Interviewer: The target is a DUF4406 domain-containing protein from Bacteroides reticulotermitis: MKQTYISIPITGHNIDTQRRKAERIKEQIPNSISPFDIVDGTDESYGYYMGKDIEYLLDNCDTIFMCDGWEKSKGCSLEKCAADIYGLKILFENESNILGF

The starting antibody Fv, numbered sequentially along each chain, is: VH: EVQLQESGPSLVKPSQTLSLTCSVTGDSITNSQWSWIRKFPGNKLEYMGYITKSGDIEYHPSLKSRISITRDTSKNQHYLQLSSVTTEDTATYYCANIFDGYWGEGTLVTVSA VL: DIVLTQSPATLSVTPGDSVSLSCRASQSFVIFLHWYQQKSHESPRLLIKYGFIRLSGIPSRFSGSGSGTDFTLSINSVETEDFGMYFCQQNMRSIRTFGGGTKLEIK

Co-folded model of the target and the binder:
Amino acid sequence: MKQTYISIPITGHNIDTQRRKAERIKEQIPNSISPFDIVDGTDESYGYYMGKDIEYLLDNCDTIFMCDGWEKSKGCSLEKCAADIYGLKILFENESNILGF
Amino acid sequence: EVQLQESGPSLVKPSQTLSLTCSVTGDSITNSQWSWIRKFPGNKLEYMGYITKSGDIEYHPSLKSRISITRDTSKNQHYLQLSSVTTEDTATYYCANIFDGYWGEGTLVTVSA
Amino acid sequence: DIVLTQSPATLSVTPGDSVSLSCRASQSFVIFLHWYQQKSHESPRLLIKYGFIRLSGIPSRFSGSGSGTDFTLSINSVETEDFGMYFCQQNMRSIRTFGGGTKLEIK
């Protein structure tokens, strides 16, 4: 069973706002997951969180969903590069009818 | 060493379906994504579509009504079909793994009555 | 669609000249632009991926730069084997597109 990874900008954004956006998207995309579901620790480095997110993406997902604003996010850009190289399906919020799924 | 080879007819009549095969050696086609690209007379390139690692397919919207990309993992091949061709579909057709830099040699398909 | 506009359409130079090839995008993006070379009777060859990453085996005289809507492929001291077509290509969105190409030819 392969999941959809929700790639959502976090750094430089209000975390509670982004968490709520991720949850709304998860309600509309069956079998999806966000960074907020993958690492639940504190006092970990940025590299640790990114490493766990990329590991999960490549081991468990066949699709990545790029949220608006991803273009200006280093983390989202890295995730998309991984999806490009490893051949995942890539969806975009601004090209989707997320409310109509 | 990954190698790609296109095969199929070099001449197709208008209104017929163009059918091409990409044969891949040196890796499983289930390990990467694979693309079809064509080069028109006048040196213009068009990205026709691609098939993902899991077998999902994306097409250029201008072709969506007449293009089909499929694969046979047991033969390690992927296929292009383009229906209702016109002389404007005359081009050299390539299969490729663009992110790893592997391209087939290309095959010229001429659409002529 | 993201439209990529390459200029000039043809660039005539003498071996040893340094040149810059331009690719302008209709929408702003950062790194999802790639550069290809296609010599006569050959398949396209990926030179630069993600704006500036030169592939293994590509001579150091090739470099990529730019951001936003304006991207450049630079060739320091053009060699005779460099003549041919150059294309930019983007995968910033679901629809992937090529630029119209620049022909690099001997003066």
């Amino acid at each position: 069973m392969k999941q959809t990874y929700i790639s959502i900008p976090i750094t430089g954004h209000n975390i509670d706002t982004q968490r709520r956006k991720a949850e709304r998207i998860k309600e509309q995309i069956p079998n999806s997951i966000s960074p907020f579901d993958i690492v639940d620790g504190t006092d970990e480095s940025y590299g640790y969180y990114m490493g766990k997110d990329i590991e999960y993406l490549l081991d468990n997902c066949d699709t990545i969903f790029m949220c608006d604003g991803w273009e200006k996010s280093k983390g989202c850009s890295l995730e998309k590069c991984a999806a490009d190289i490893y051949g995942l399906k890539i969806l975009f919020e601004n090209e989707s009818n997320i409310l109509g799924f | 060493e990954v190698q790609l080879q296109e095969s199929g007819p070099s001449l197709v009549k208008p209104s017929q379906t163009l059918s091409l095969t990409c044969s891949v050696t040196g890796d499983s086609i289930t390990n990467s994504q694979w693309s079809w690209i064509r080069k028109f007379p006048g040196n213009k390139l068009e990205y026709m579509g691609y098939i993902t690692k899991s077998g999902d397919i994306e097409y250029h919207p201008s072709l969506k009504s007449r293009i089909s990309i499929t694969r046979d993992t047991s033969k390690n091949q992927h296929y292009l079909q383009l229906s209702s061709v016109t002389t404007e579909d005359t081009a050299t057709y390539y299969c490729a793994n663009i992110f790893d830099g592997y391209w087939g040699e290309g095959t010229l398909v001429t659409v002529s009555a | 669609d993201i439209v990529l506009t390459q200029s000039p359409a043809t660039l005539s130079v003498t071996p040893g000249d340094s040149v810059s090839l331009s690719c302008r995008a209709s929408q702003s993006f950062v790194i999802f632009l790639h550069w290809y070379q296609q010599k006569s009777h050959e398949s396209p060859r990926l030179l630069i991926k993600y704006g500036f990453i030169r592939l293994s085996g590509i001579p150091s005289r090739f470099s990529g730069s730019g951001s936003g809507t304006d991207f450049t492929l630079s060739i320091n001291s053009v060699e005779t084997e460099d003549f041919g077509m150059y294309f930019c290509q983007q995968n910033m969105r679901s629809i992937r597109t090529f630029g119209g190409g620049t022909k690099l030819e001997i003066k």

Designer: The structures and binding changes discussed here are computational predictions, not observations.

Interviewer: Would VH D56E with VL Y50K/S94F hold the target more firmly? VH Asp56 touches target Lys89. VL Tyr50 meets target Cys81 and hydrogen-bonds to Asp84, while VL Ser94 meets target Phe92 and hydrogen-bonds to Glu95.

Designer: No, far less firmly in the prediction, with no reliable pose. Losing the two hydroxyls may cost hydrogen bonds, but no edit is isolated.

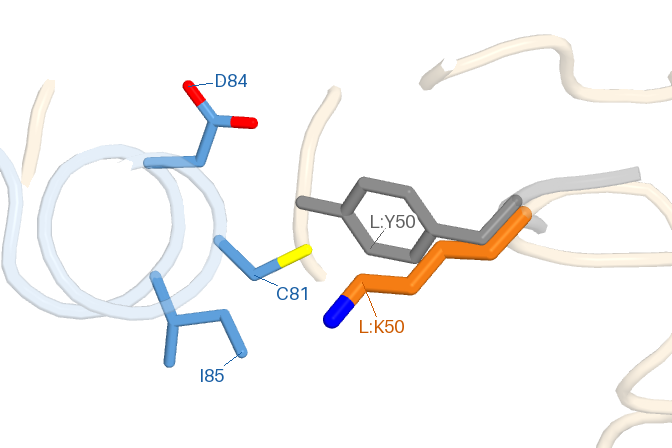
VL Y50K overlaid on the earlier pose, with the old side chain gray, the new orange, and target Cys81, Asp84 and Ile85 blue. Here and below, any dashes link polar atoms that lie close in one sampled model; the description keeps to bonds found in a majority of the models.

Interviewer: Does VH T52Q/K53D with VL M92K disrupt association? VH Thr52 contacts target Leu88 and Lys89, VH Lys53 shares a backbone hydrogen bond with target Gly87, and VL Met92 lies against target Trp70 and Glu71.

Designer: Yes, predicted association is severely disrupted. The altered charges may suit these sites poorly, though there is no dependable structure to check.

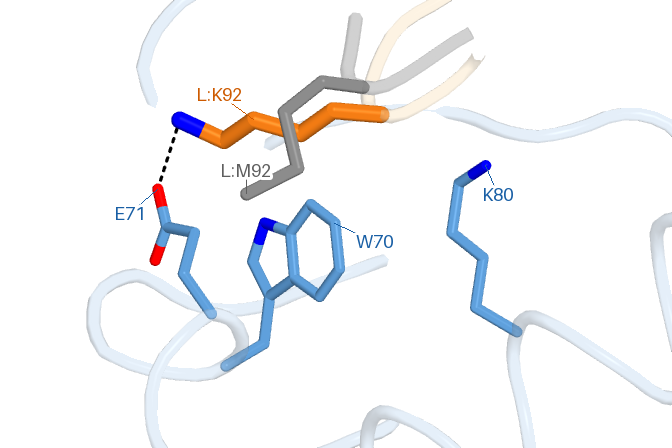
VL M92K beside target Trp70, Glu71 and Lys80.

Interviewer: What consequence does VL F32L have? VL Phe32 nestles among target Trp70, Ser77, Lys80 and Cys81.

Designer: Modelled binding becomes much weaker, and the pose is uncertain. This is a lone edit, so the helical patch probably needs the broad, flat ring that leucine lacks.

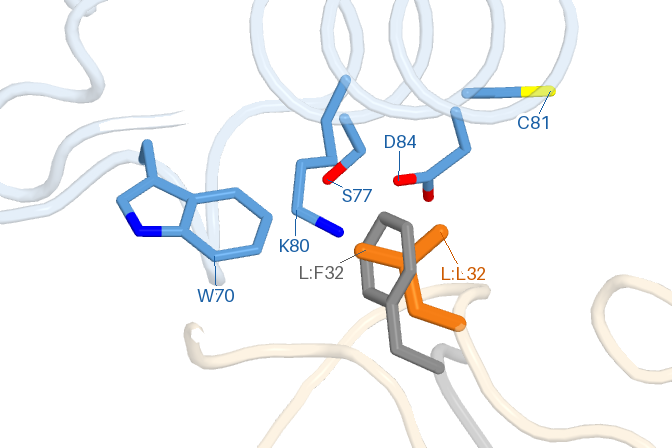
VL F32L among target Trp70, Ser77, Lys80 and Cys81.

Interviewer: Can I order VL F32I/S94K without worrying about losing binding? It replaces that same ring and the serine bonded to target Glu95.

Designer: No, binding is expected to drop sharply, and no convincing complex emerges. Losing the ring could be enough, so the lysine's effect stays unclear.

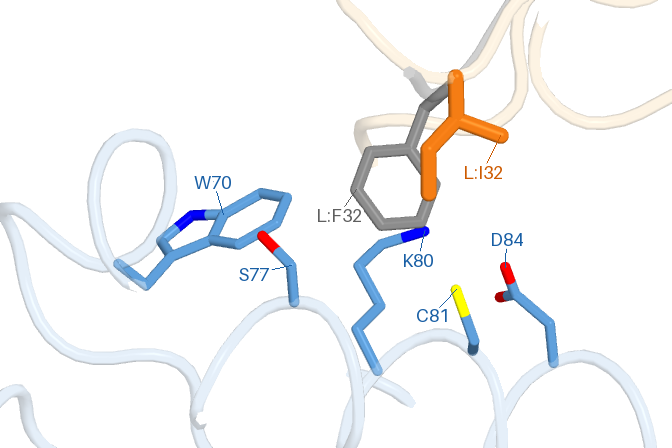
VL F32I overlaid on the earlier pose, near target Trp70, Ser77, Lys80 and Cys81.

Interviewer: Describe VL Y50G/R93F/S94D. VL Tyr50 and Ser94 bond to target Asp84 and Glu95 respectively, and VL Arg93 forms a salt bridge with target Glu71.

Designer: Decline, predicted to be steep, with no settled pose. Three target carboxylates stand to lose partners, and the new aspartate may repel target Glu95.

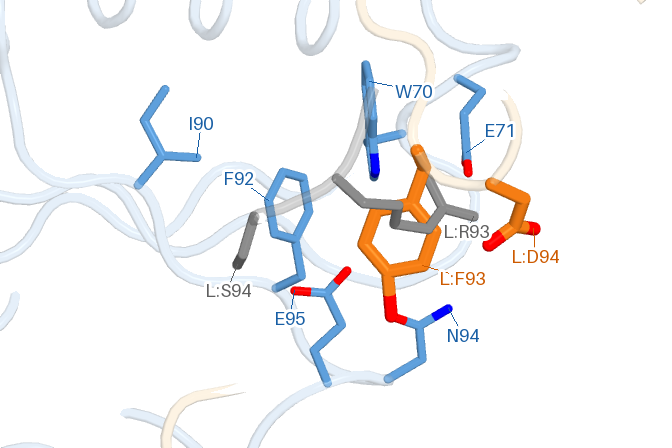
VL R93F/S94D near target Trp70, Glu71, Phe92 and Glu95.

Interviewer: Is VH T52P with VL N91F expected to keep, gain or lose binding? VH Thr52 touches target Leu88 and Lys89. VL Asn91 hydrogen-bonds to target Asp84 and, through its backbone, to Lys80.

Designer: It is expected to gain, becoming the best design so far. VH Pro52 retains the contact with target Lys89, which VH Glu58 now also reaches. VL Phe91 keeps the backbone bond and rests against target Asp84 without bonding to it. Proline may steady its loop, or the ring may improve packing.

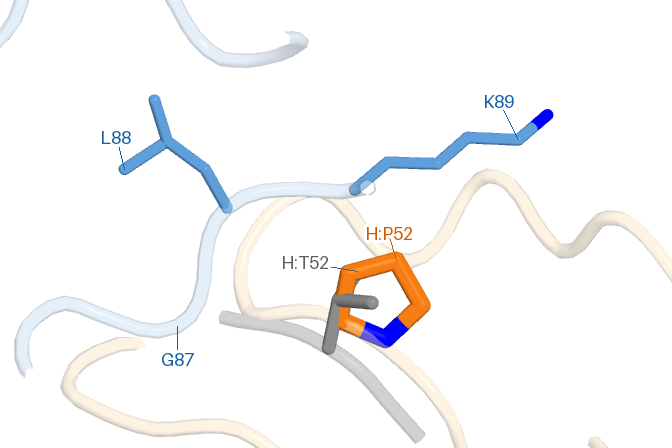
VH T52P beside target Gly87, Leu88 and Lys89.

Interviewer: Building on that, would VH F99L with VL Y50W/R96K hold more firmly? VH Phe99 and VL Tyr50 both meet target Asp84, and VL Arg96 grazes target Ile90.

Designer: No, the computed hold is far weaker, without a trustworthy pose. Changing two neighbors of target Asp84 together may spoil the fit.

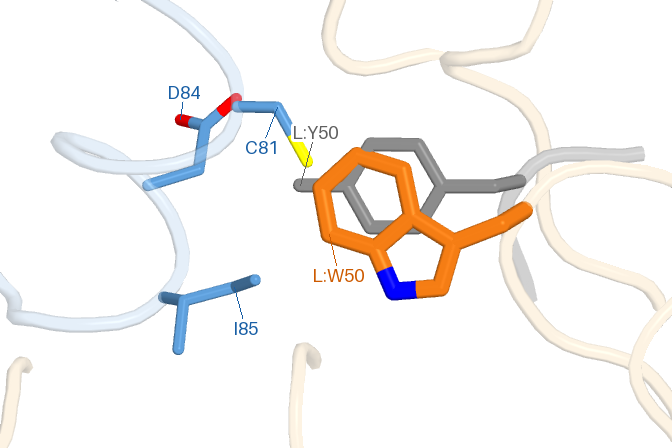
VL Y50W near target Cys81, Asp84 and Ile85.

Interviewer: Does VL Y50W/S94T disrupt association? The old side chains hydrogen-bond to target Asp84 and Glu95.

Designer: Yes, predicted association weakens. VL Trp50 covers target Cys81, Asp84 and Ile85 but loses the hydrogen bond. VL Thr94 still bonds to target Glu95, though no longer through its backbone. Extra packing, including VL Arg93 against target Phe92, apparently cannot repay those losses.

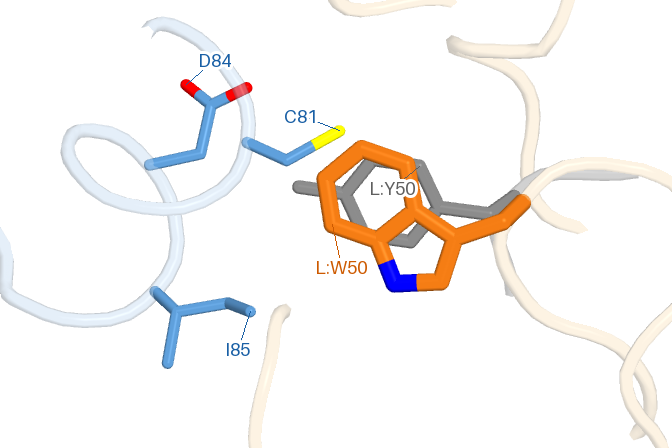
VL Y50W with target Cys81, Asp84 and Ile85.

Interviewer: What does VH D56K/F99L do to binding? VH Asp56 brushes target Lys89, and VH Phe99 rests on target Asp84.

Designer: Predicted binding becomes much weaker, leaving the placement unresolved. The new lysine may repel target Lys89, or leucine may fit poorly.

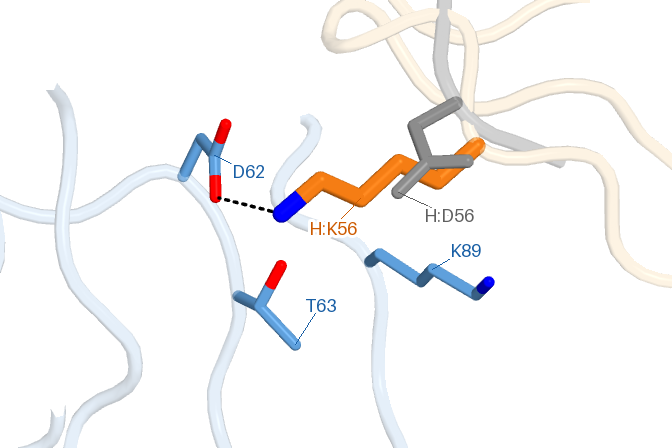
VH D56K near target Asp62, Thr63 and Lys89.

Interviewer: Can I safely order VH S54I/F99H with VL Y50I? VH Ser54 touches target Asp62, and both old rings contact target Asp84.

Designer: No, binding is expected to drop. VH Ile54 still touches target Asp62, and target Asp84 gains a hydrogen bond from VH His99 and a salt bridge from VL Arg96. But VL Ile50 only skims target Cys81 and Ile85, so losing tyrosine's packing and bond may outweigh the gains.

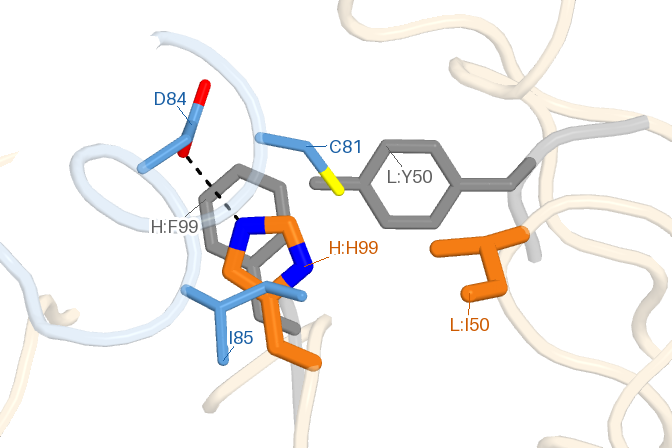
VL Y50I and VH F99H around target Cys81, Asp84 and Ile85.

Interviewer: Give me a word for VL F91L. The phenylalanine leans on target Asp84 and bonds through its backbone to target Lys80.

Designer: Improvement, as predicted, and it carries forward. VL Leu91 keeps the backbone bond and gives up the packing, while VH Lys53 gains a hydrogen bond to the backbone of target Tyr86. A smaller side chain may let the interface settle more comfortably.

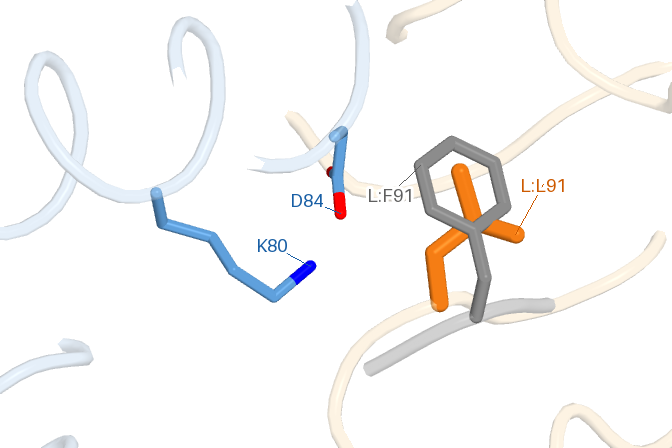
VL F91L beside target Lys80 and Asp84.

Interviewer: Should VH F99I with VL V30L/M92V keep, gain or lose binding? VH Phe99 contacts target Asp84, VL Val30 just reaches target Glu71, and VL Met92 touches target Trp70 and Glu71.

Designer: It is predicted to gain and becomes the best design so far. VH Ile99 spans target Asp84 and Ile85. VL Leu30 makes a backbone hydrogen bond with target Glu71 and lies against Lys72 and Lys74, while VL Val92 keeps only target Trp70. The wider coverage probably helps, though the credit cannot be divided.

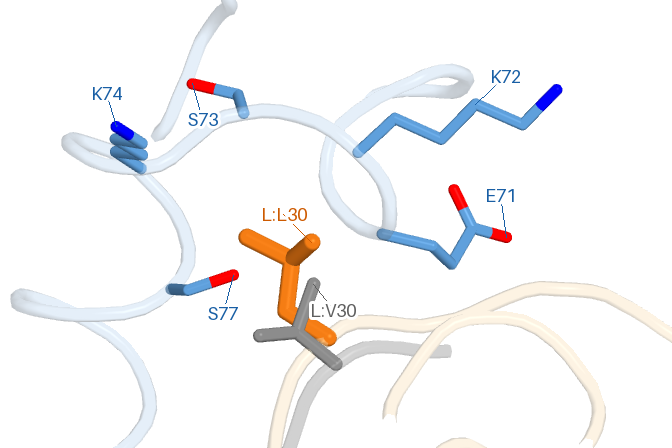
VL V30L alongside target Glu71, Lys72 and Lys74.

Interviewer: Would adding VH D56H with VL Y50I/L91P tighten the hold? VH Asp56 grazes target Lys89, VL Tyr50 contacts target Cys81 and Asp84, and VL Leu91 has its backbone bond to target Lys80.

Designer: No, the modelled hold loosens greatly, with no credible pose. Isoleucine cannot supply tyrosine's hydrogen bond, and proline may distort the loop.

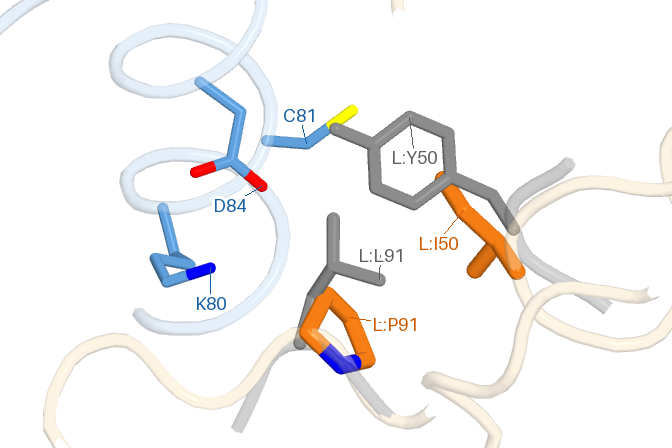
VL Y50I/L91P overlaid on the earlier pose, near target Lys80, Cys81 and Asp84.

Interviewer: Does VH I99Y with VL F32W disrupt association? VH Ile99 touches target Asp84 and Ile85, and VL Phe32 occupies the patch around target Trp70.

Designer: Yes, severely, in the prediction. VL Trp32 touches the same residues, while VH Tyr99 adds a hydrogen bond to target Asp84 and loses Ile85. Those contacts hardly explain so large a drop, though the bigger rings may crowd the interface.

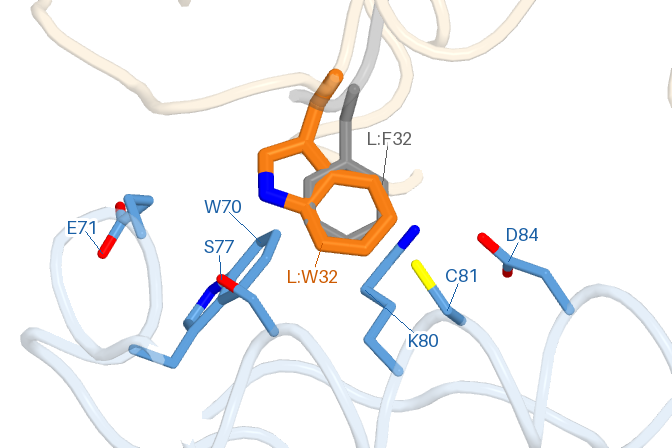
VL F32W among target Trp70, Ser77, Lys80 and Cys81.

Interviewer: What follows from VH K53R with VL Y50F? VH Lys53 bonds to the backbone of target Tyr86 and Gly87, and VL Tyr50 to target Asp84.

Designer: Computed binding becomes far weaker, with no reliable arrangement. Although both edits are conservative, phenylalanine lacks the bonding hydroxyl, and arginine may not fit where lysine does.

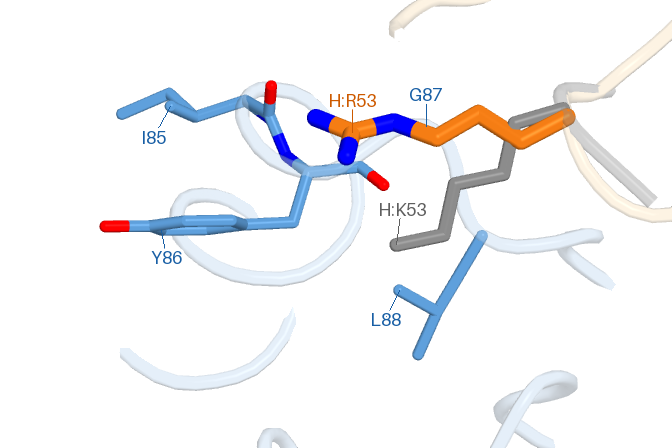
VH K53R overlaid on the earlier pose, near target Tyr86 and Gly87.

Interviewer: Which design is best overall?

Designer: The one carrying VH T52P/F99I and VL V30L/N91L/M92V, predicted to bind far better than the start: VH: EVQLQESGPSLVKPSQTLSLTCSVTGDSITNSQWSWIRKFPGNKLEYMGYIPKSGDIEYHPSLKSRISITRDTSKNQHYLQLSSVTTEDTATYYCANIIDGYWGEGTLVTVSA VL: DIVLTQSPATLSVTPGDSVSLSCRASQSFLIFLHWYQQKSHESPRLLIKYGFIRLSGIPSRFSGSGSGTDFTLSINSVETEDFGMYFCQQLVRSIRTFGGGTKLEIK

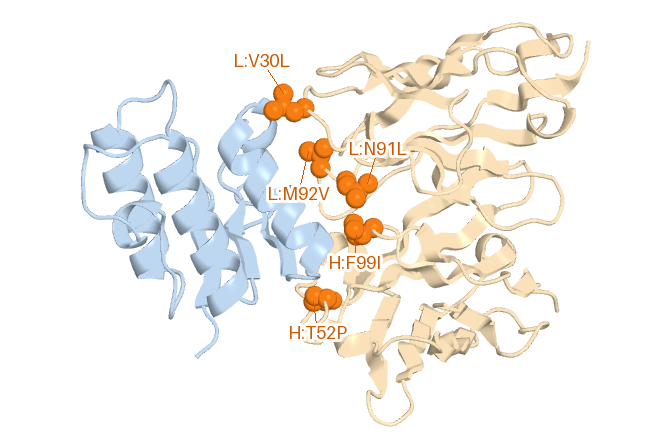
The final complex, with the target pale blue, the binder pale orange and side chains that differ from the start as orange spheres.

Interviewer: What does this target want from a binder?

Designer: The predictions favor phenylalanine at VL 32 against the helical patch around target Trp70, and leucine over phenylalanine at VL 91. Single edits support both.

The rest comes from combined edits. The target's acids favor polar partners: VL Tyr50 for Asp84, VL Arg93 for Glu71 and VL Ser94 for Glu95. VH Lys53 holds the target backbone at Tyr86 and Gly87, while nonpolar VH Pro52, VH Ile99, VL Leu30 and VL Val92 supply packing.

The predictions argue against replacing VL Phe32 with an aliphatic or bulkier side chain, removing the VL Tyr50 hydroxyl, or placing like charges near target Lys89 and Glu95.